The target is a DUF86 domain-containing protein from Halobacteria.

Target sequence: MVDEDVVVDRLELINQYSNECKKMRNVSRDEYLEDIVLQRAVERSLMNAIQSCIDLASHIRANENLGTAETSREEIEALVEADIIATETGAKLAEAVGFRNHLAHRYGDVDHDLVYDVLQDDLEWIDRFQQEIATWFRAR

Starting minibinder sequence: DEEERARRYIRIILKIYVQNNPDFDPDSPDLFAFLADLMSTFGLPAEGGFTREELVEIIKEAR

The predicted pose of the binder on its target:
């Protein structure tokens, strides 16, 4: 069974990082592309938000005995199979794993237009992920 | 302290709810029903509930 305090700790972290990202949305694409400091702040907050979601999924899979997992995709699939998160939410989180890897491995050659698009249009799945986990947490 | 733990759990769940319901109205009957359900779920007595000022602050933080 999950440690309830760990689940809440992770939800609080996800909420914090997601809100950091949302606070940085008020910028045009041209301004964002010219602001290296803002780019780095957005990248870090996005990576932290995504990683916190993955870590929470891993904790729940392991402590609710939903099978073994060797990859982040398997962690996510375990939660979808258990009906803890919706299929669409799981698909978005799996895409986000790939995006986080892009940010981590580009060695300073990050696709800043992609990051801007994610910041502006592709964060609401994090809210759904949190709501689905919170709903499962309440109902246990 | 069990009351502090319950309040912490309710606080984050309410923030998440507000973030997924942007038209949320703190004066609506739906808030009171949702909060009552959360308090029952986590065993928080009526005396340990949230003041209006606390609810307004939670909603402000969620936005």
């Amino acid at each position: 069974m999950v440690d309830e305090d760990v689940v809440v700790d992770r939800l609080e972290l996800i909420n914090q990082y997601s809100n950091e990202c949302k606070k940085m949305r008020n910028v045009s694409r041209d301004e964002y592309l010219e602001d290296i400091v803002l780019q780095r702040a957005v990248e870090r907050s996005l990576m932290n938000a995504i990683q916190s979601c993955i870590d929470l999924a891993s904790h729940i899979r392991a402590n609710e005995n939903l099978g073994t997992a060797e990859t982040s995709r398997e962690e996510i699939e375990a939660l979808v199979e258990a009906d803890i998160i919706a299929t669409e939410t799981g698909a978005k989180l799996a895409e986000a794993v790939g995006f986080r890897n892009h940010l981590a491995h580009r060695y300073g050659d990050v696709d800043h237009d992609l990051v801007y698009d994610v910041l502006q249009d592709d964060l609401e799945w994090i809210d759904r992920f949190q709501q689905e986990i919170a709903t499962w947490f309440r109902a246990r | 302290d069990e009351e502090e733990r319950a309040r912490r759990y309710i606080r984050i769940i309410l923030k998440i709810y507000v973030q997924n319901n942007p038209d949320f109205d703190p004066d609506s009957p739906d808030l009171f029903a949702f909060l009552a359900d959360l308090m029952s779920t986590f065993g928080l007595p009526a005396e340990g509930g949230f003041t209006r000022e606390e609810l307004v602050e939670i909603i402000k933080e969620a936005r």

All structures and binding effects here are computed rather than measured, and they may be mistaken.

## Variant 1: F32L

Binder Phe32, in helix 2, makes no lasting contact with the target. How does F32L compare with its parent, the starting design?

Result: The predicted effect is positive, and this variant becomes the parent. Leu32 also stays off the target, but binder Tyr9 gains a hydrogen bond to the backbone of target Asp5, and binder Ile13 meets target Phe137. The benefit may be indirect, through the binder's own packing.

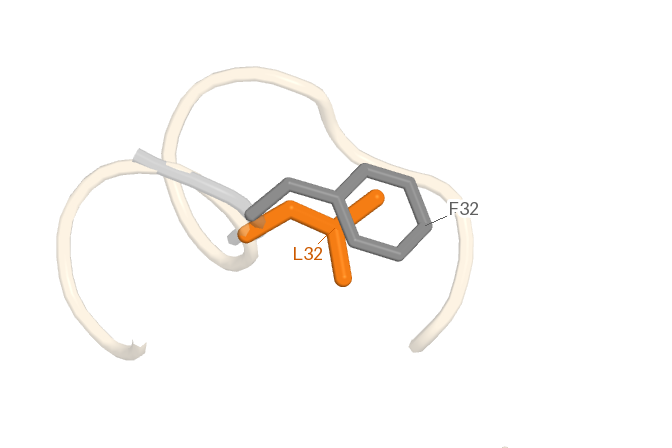
Close-up of F32L, with the old side chain gray and the new one orange; target residues, blue in other close-ups, are too distant to appear. These views use one predicted model apiece and draw its polar contacts as dashes; some don't hold up in repeat predictions, and the text doesn't count them.

## Variant 2: I16L

Binder Ile16, in helix 1, rests against target Leu11, Gln130 and Gln131. What follows from I16L, which moves the side chain's branch point?

Result: The variant underperforms badly in silico and is dropped. It cannot be placed reliably on the target, so its contacts are unknown. Since both residues are hydrophobic and equal in size, this site probably selects for shape.

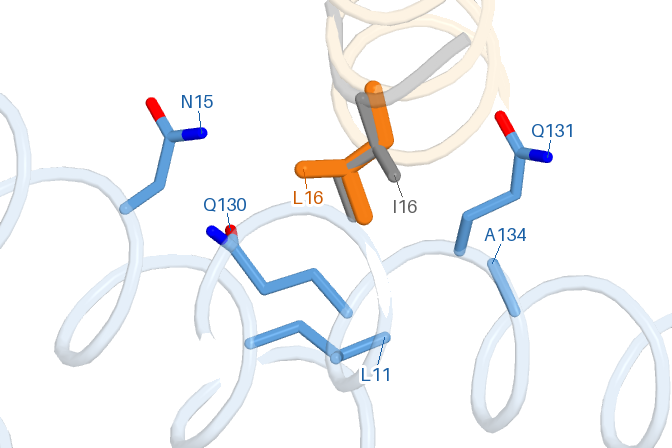
I16L overlaid on the parent's pose, with target Leu11, Gln130, Gln131 and Ala134.

## Variant 3: Y9L

In helix 1, binder Tyr9 touches target Glu4, Val8 and Phe137 and hydrogen-bonds to target Asp5. How does Y9L fare?

Result: The mutation is computed to be unfavorable, so Tyr9 stays. Leu9 touches target Val8 and Phe137, but the bonds to Asp5 are gone. The binder also shifts, parting its Arg8 from target Asp5 and its Ile16 from target Leu11. Leucine may fit here only by displacing the helix.

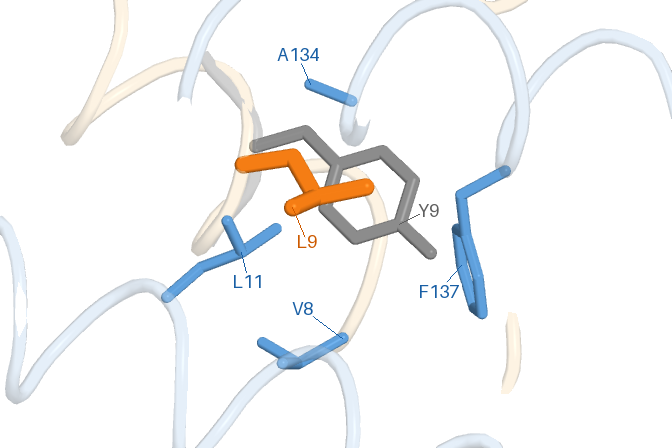
Y9L with target Val8, Leu11, Ala134 and Phe137.

## Variant 4: Q19L

Binder Gln19, late in helix 1, hydrogen-bonds to target Asn15 and Asn19. What does the nonpolar mutation Q19L do?

Result: It is predicted to weaken binding greatly and is not kept. No dependable bound structure emerges. A leucine side chain cannot form hydrogen bonds, so it likely leaves the two target amides without a partner.

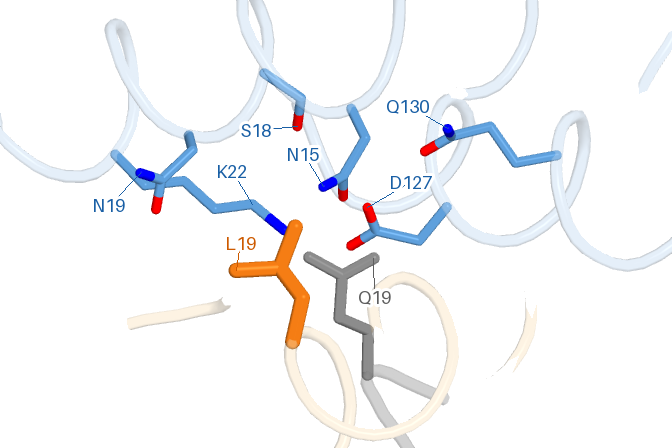
Q19L near target Asn15, Ser18, Asn19 and Lys22.

## Variant 5: R5A, Y9V, I12Q, F42Y

Binder Arg5 forms salt bridges with target Glu4 and Asp5, both also contacted by binder Tyr9. Binder Ile12 lies against target Leu11, Glu12 and Asn15, and binder Phe42 against target Phe137 and Arg138. What happens when R5A, Y9V, I12Q and F42Y are combined?

Result: The combination is far inferior by the score, and the parent stands. Its position on the target is uncertain. Removing salt bridges and making a hydrophobic contact polar could both hurt, but no single mutation can be blamed.

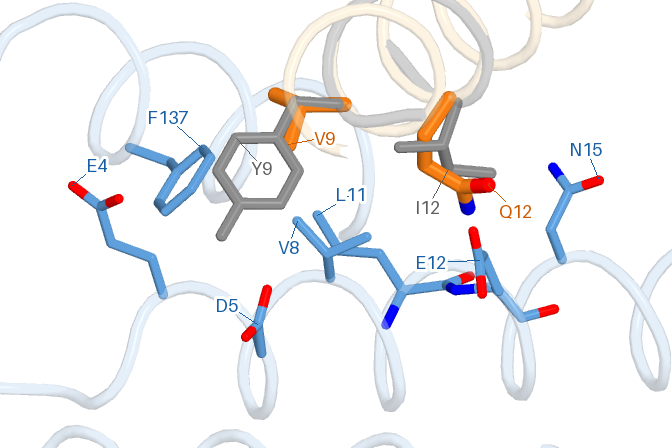
Y9V and I12Q overlaid on the parent's pose, with target Asp5, Val8, Leu11 and Glu12.

## Variant 6: F34L

Binder Phe34, in helix 2, leans on target Arg138. What is the effect of trading its ring for a smaller side chain with F34L?

Result: This variant outperforms the parent in silico and replaces it. Leu34 still touches target Arg138, which gains packing and a hydrogen bond from binder Tyr17 while losing binder Phe42. The hydrogen bond to target Gln131 passes from binder Asn20 to Asn21. The smaller residue may give Tyr17 room to reach the arginine.

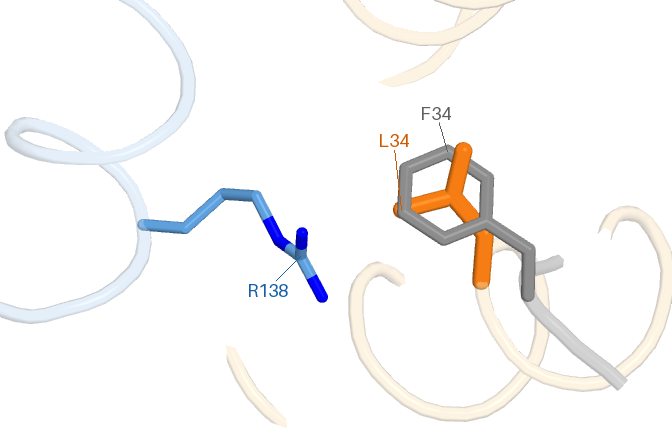
F34L beside target Arg138.

## Variant 7: R8Y, I12T, N20Y, D37Y

Binder Arg8 forms salt bridges with target Asp9 and Glu12, as binder Asp37 does with target Arg138. Binder Ile12 covers target Leu11, and binder Asn20 hydrogen-bonds to the backbone of target Asp127. How do R8Y, I12T, N20Y and D37Y perform together?

Result: The predicted effect is strongly negative, and all four are discarded. The model finds no convincing placement. Lost charge pairs, added bulk and a smaller hydrophobic surface are all plausible causes that this variant cannot separate.

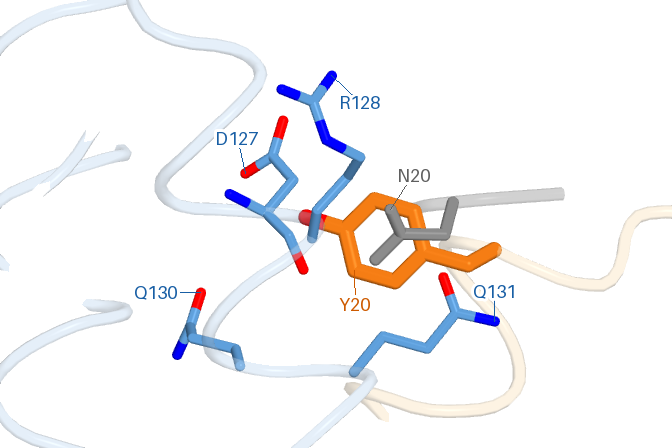
N20Y with target Asp127, Arg128, Gln130 and Gln131.

## Variant 8: Y9I, D23E, D25T, L38T

Binder Tyr9 now touches target Glu4, Asp5 and Val8, with hydrogen bonds to Asp5, and binder Leu38 in helix 2 touches target Arg138. The binder's loop residues Asp23 and Asp25 have no regular target partner. What comes of Y9I, D23E, D25T and L38T?

Result: The set is computed to be favorable, and all four mutations enter the parent. Ile9 touches only target Val8, Thr38 keeps the contact with target Arg138, and both loop positions remain off the interface. The contacts do not explain the gain, and no one mutation earns the credit, but Tyr9's hydrogen bonds appear dispensable in this setting.

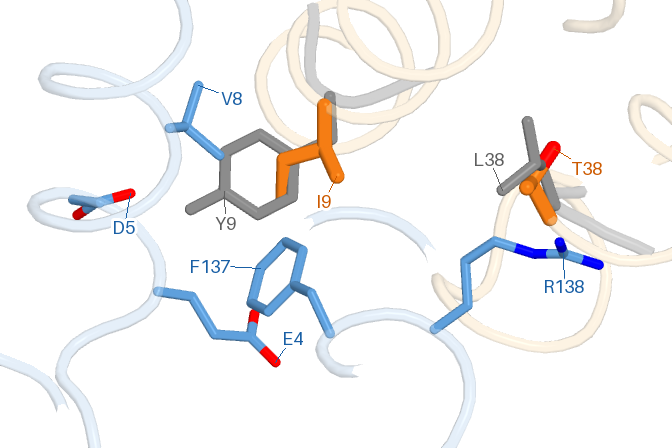
Y9I and L38T with target Glu4, Asp5, Val8, Phe137 and Arg138.

## Variant 9: I9L

Binder Ile9 sits against target Val8. How does its isomer do in the mutation I9L?

Result: Binding is predicted to weaken sharply, so Ile9 is retained. Leu9 reaches target Ala134 and Phe137 as well as Val8, but the binder moves. Its Ile16 loses target Leu11 and Gln131, and its Ile13 loses target Arg138. As with Y9L, leucine seems to pull the helix out of place, at a cost that extra local contacts do not repay.

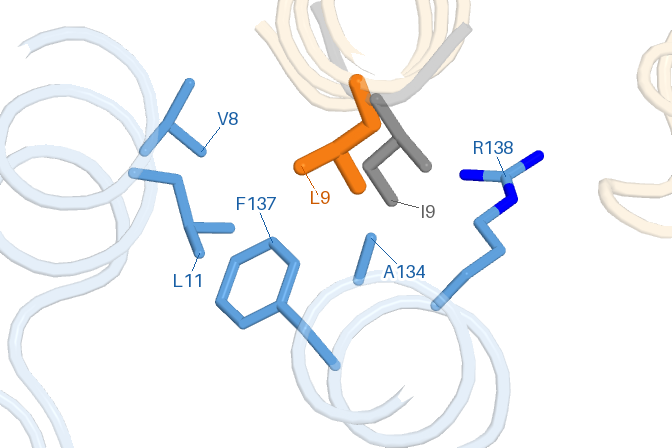
I9L with target Val8, Leu11, Ala134 and Phe137.

## Variant 10: I12L, T25D, L35V, A46G

Binder Ile12 contacts target Leu11, Glu12 and Asn15, whereas binder Leu35 in helix 2 and Thr25 and Ala46 in loops lack stable target contacts. Where do I12L, T25D, L35V and A46G leave the design?

Result: It underperforms by a wide margin in silico, and the parent is unchanged. No trustworthy complex is predicted. I12L is a natural suspect because it alone alters a contact residue, though the others could disturb the binder's fold.

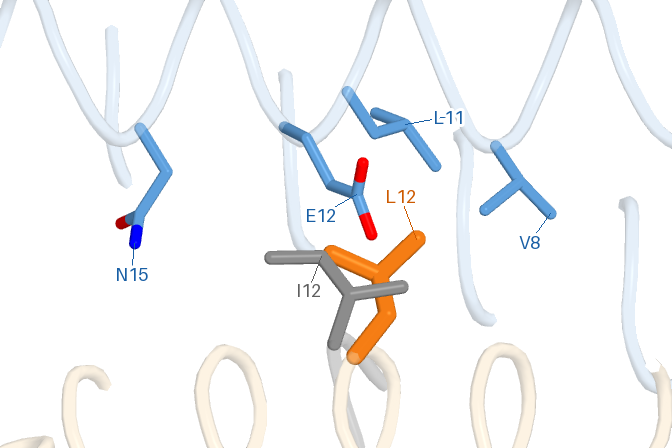
I12L among target Val8, Leu11, Glu12 and Asn15.

## Variant 11: V18A

Binder Val18 belongs to helix 1 but has no consistent contact with the target. What does shortening it with V18A do?

Result: The predicted effect is about neutral, and the mutation is not adopted. Ala18 likewise stays clear of the target, which probably explains the tolerance.

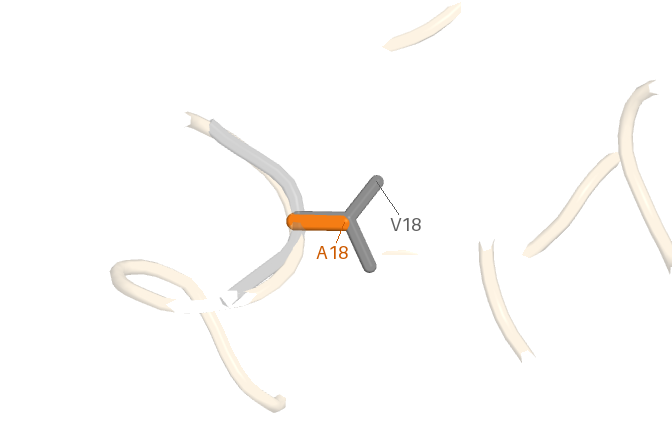
V18A, with no target residue near enough to draw.

## Variant 12: N20D

At the end of helix 1, binder Asn20 hydrogen-bonds to the backbone of target Asp127 and nestles against that residue and target Gln131. How does the similarly sized N20D compare?

Result: The change is computed to be highly unfavorable and is rejected. The binder has no well-defined placement. Aspartate lacks the amide's hydrogen-bond donor and would bring a negative charge beside target Asp127, either of which could account for the loss.

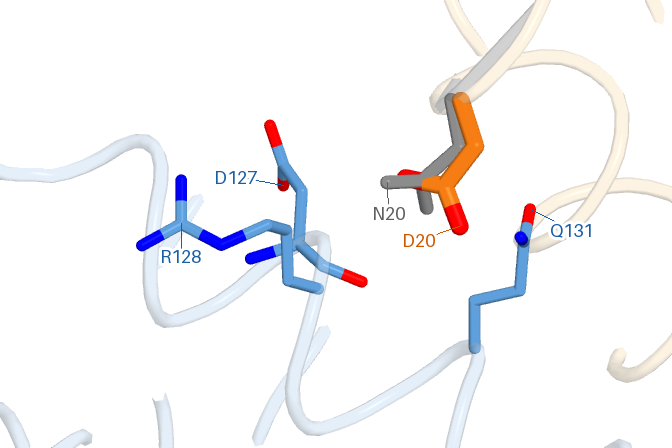
N20D overlaid on the parent's pose, with target Asp127, Arg128 and Gln131.

## Variant 13: K15L, V18A, M39Q, S40E

Binder Lys15, in helix 1, touches and hydrogen-bonds to target Asn15, while binder Val18, Met39 and Ser40 make no persistent target contact. What is the joint effect of K15L, V18A, M39Q and S40E?

Result: By the score, the variant is roughly level with the parent, which stays. Leu15 only grazes target Asn15, binder Ile12 loses touch with that residue, and binder Gln19 loses its bond to target Asn19. These contacts seem expendable, unless the other mutations compensate.

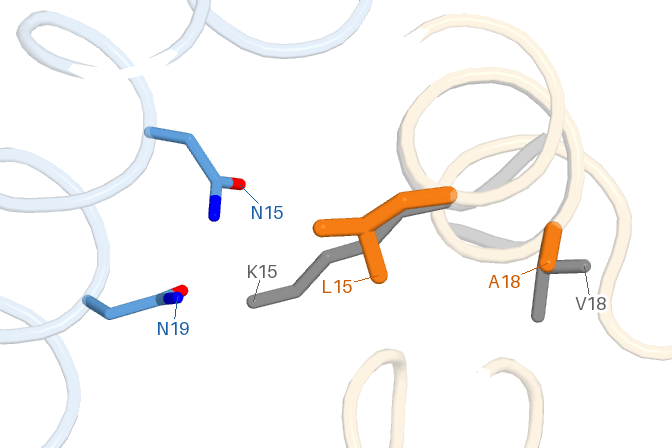
K15L and V18A with target Asn15 and Asn19.

## Variant 14: K15T, I16S, Q19N, N20E

Binder Lys15 and Gln19 hydrogen-bond to target Asn15, and Gln19 also to target Asn19. Binder Ile16 fits among target Leu11, Gln130, Gln131 and Ala134, and binder Asn20 bonds to the backbone of target Asp127. How does the design respond to K15T, I16S, Q19N and N20E?

Result: A large weakening of binding is predicted, and none is carried forward. The bound arrangement is unresolved. Serine would give up hydrophobic packing, asparagine shortens an amide's reach, and glutamate may repel target Asp127, but their separate shares are unknown.

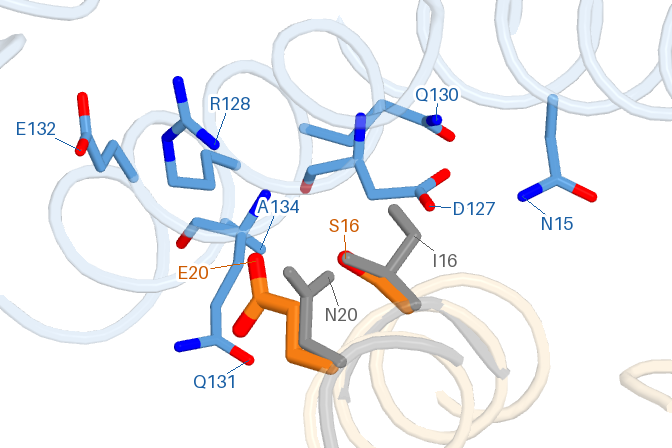
I16S and N20E overlaid on the parent's pose, with target Asp127, Gln130, Gln131 and Ala134.

## Variant 15: D37Y

Binder Asp37, in helix 2, forms a salt bridge with target Arg138. What does D37Y do alone?

Result: The variant is inferior by the score, so Asp37 remains. Tyr37 lies against target Arg138, but the salt bridge disappears, as does the packing of binder Tyr17 on that arginine. A neutral ring is apparently a poor substitute for a complementary charge here.

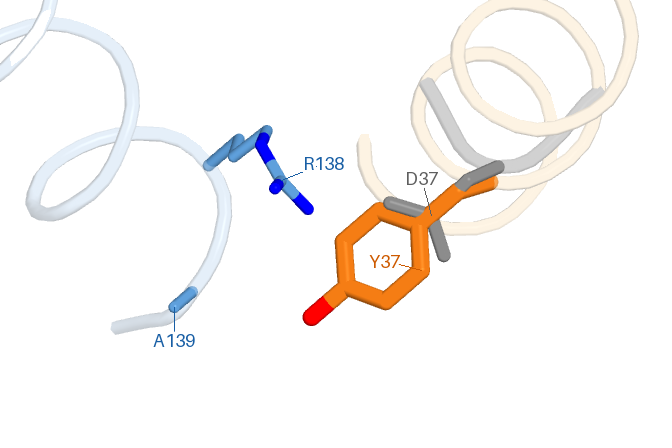
D37Y beside target Arg138 and Ala139.

## Variant 16: L31F

Binder Leu31, in helix 2, has no sustained contact with the target. What happens when L31F enlarges it?

Result: Predicted binding is essentially unchanged, and the parent is kept. Phe31 also stays off the target, a likely reason it is tolerated. The bond from binder Gln19 to target Asn19 is again lost without evident cost.

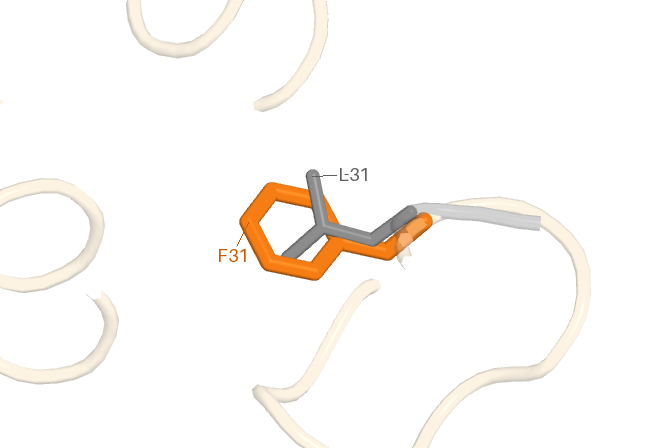
L31F, with no target residue close enough to show.

## What the target favors

The best design is variant 8, which carries Y9I, D23E, D25T, F32L, F34L and L38T. It far outperforms the starting design in silico, and its interface is predicted with confidence.

Final sequence: DEEERARRIIRIILKIYVQNNPEFTPDSPDLLALLADTMSTFGLPAEGGFTREELVEIIKEAR

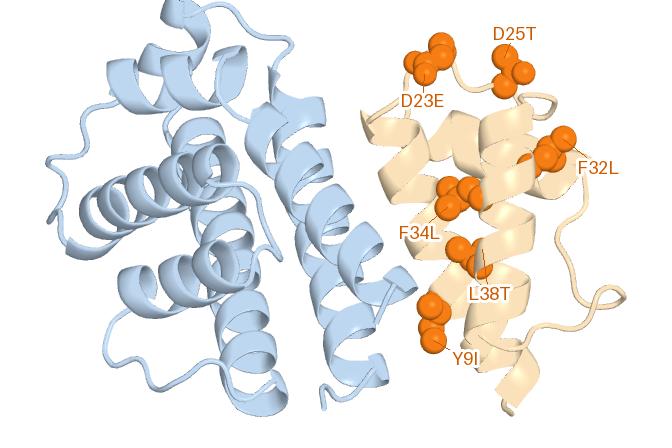
The final complex, with the target pale blue, the binder pale orange and side chains that differ from the start as orange spheres.

The predictions favor a hydrophobic stripe along binder helix 1, with Ile9 on target Val8, and Ile12 and Ile16 around target Leu11. Charged and polar residues flank it. At one end, binder Arg5 and Arg8 pair with target Glu4, Asp5, Asp9 and Glu12. At the other, neutral amides are preferred: binder Gln19 for target Asn15 and Asn19, and binder Asn20 for the backbone of target Asp127.

They also favor surrounding target Arg138, with a negative charge from binder Asp37, a hydrogen bond from binder Tyr17, and packing from binder Ile13, Leu34, Thr38 and Thr41. Binder Phe42 covers the neighboring target Phe137. Leucine is preferred to phenylalanine at binder positions 32 and 34, while positions 18 and 31 tolerate the changes tried.

The predictions argue against leucine at binder positions 9, 16 and 19, aspartate at 20 and tyrosine at 37. Every variant that replaces binder Ile12 also scores far lower, though always with other mutations present. On this surface, even an exchange between isomers can greatly weaken predicted binding.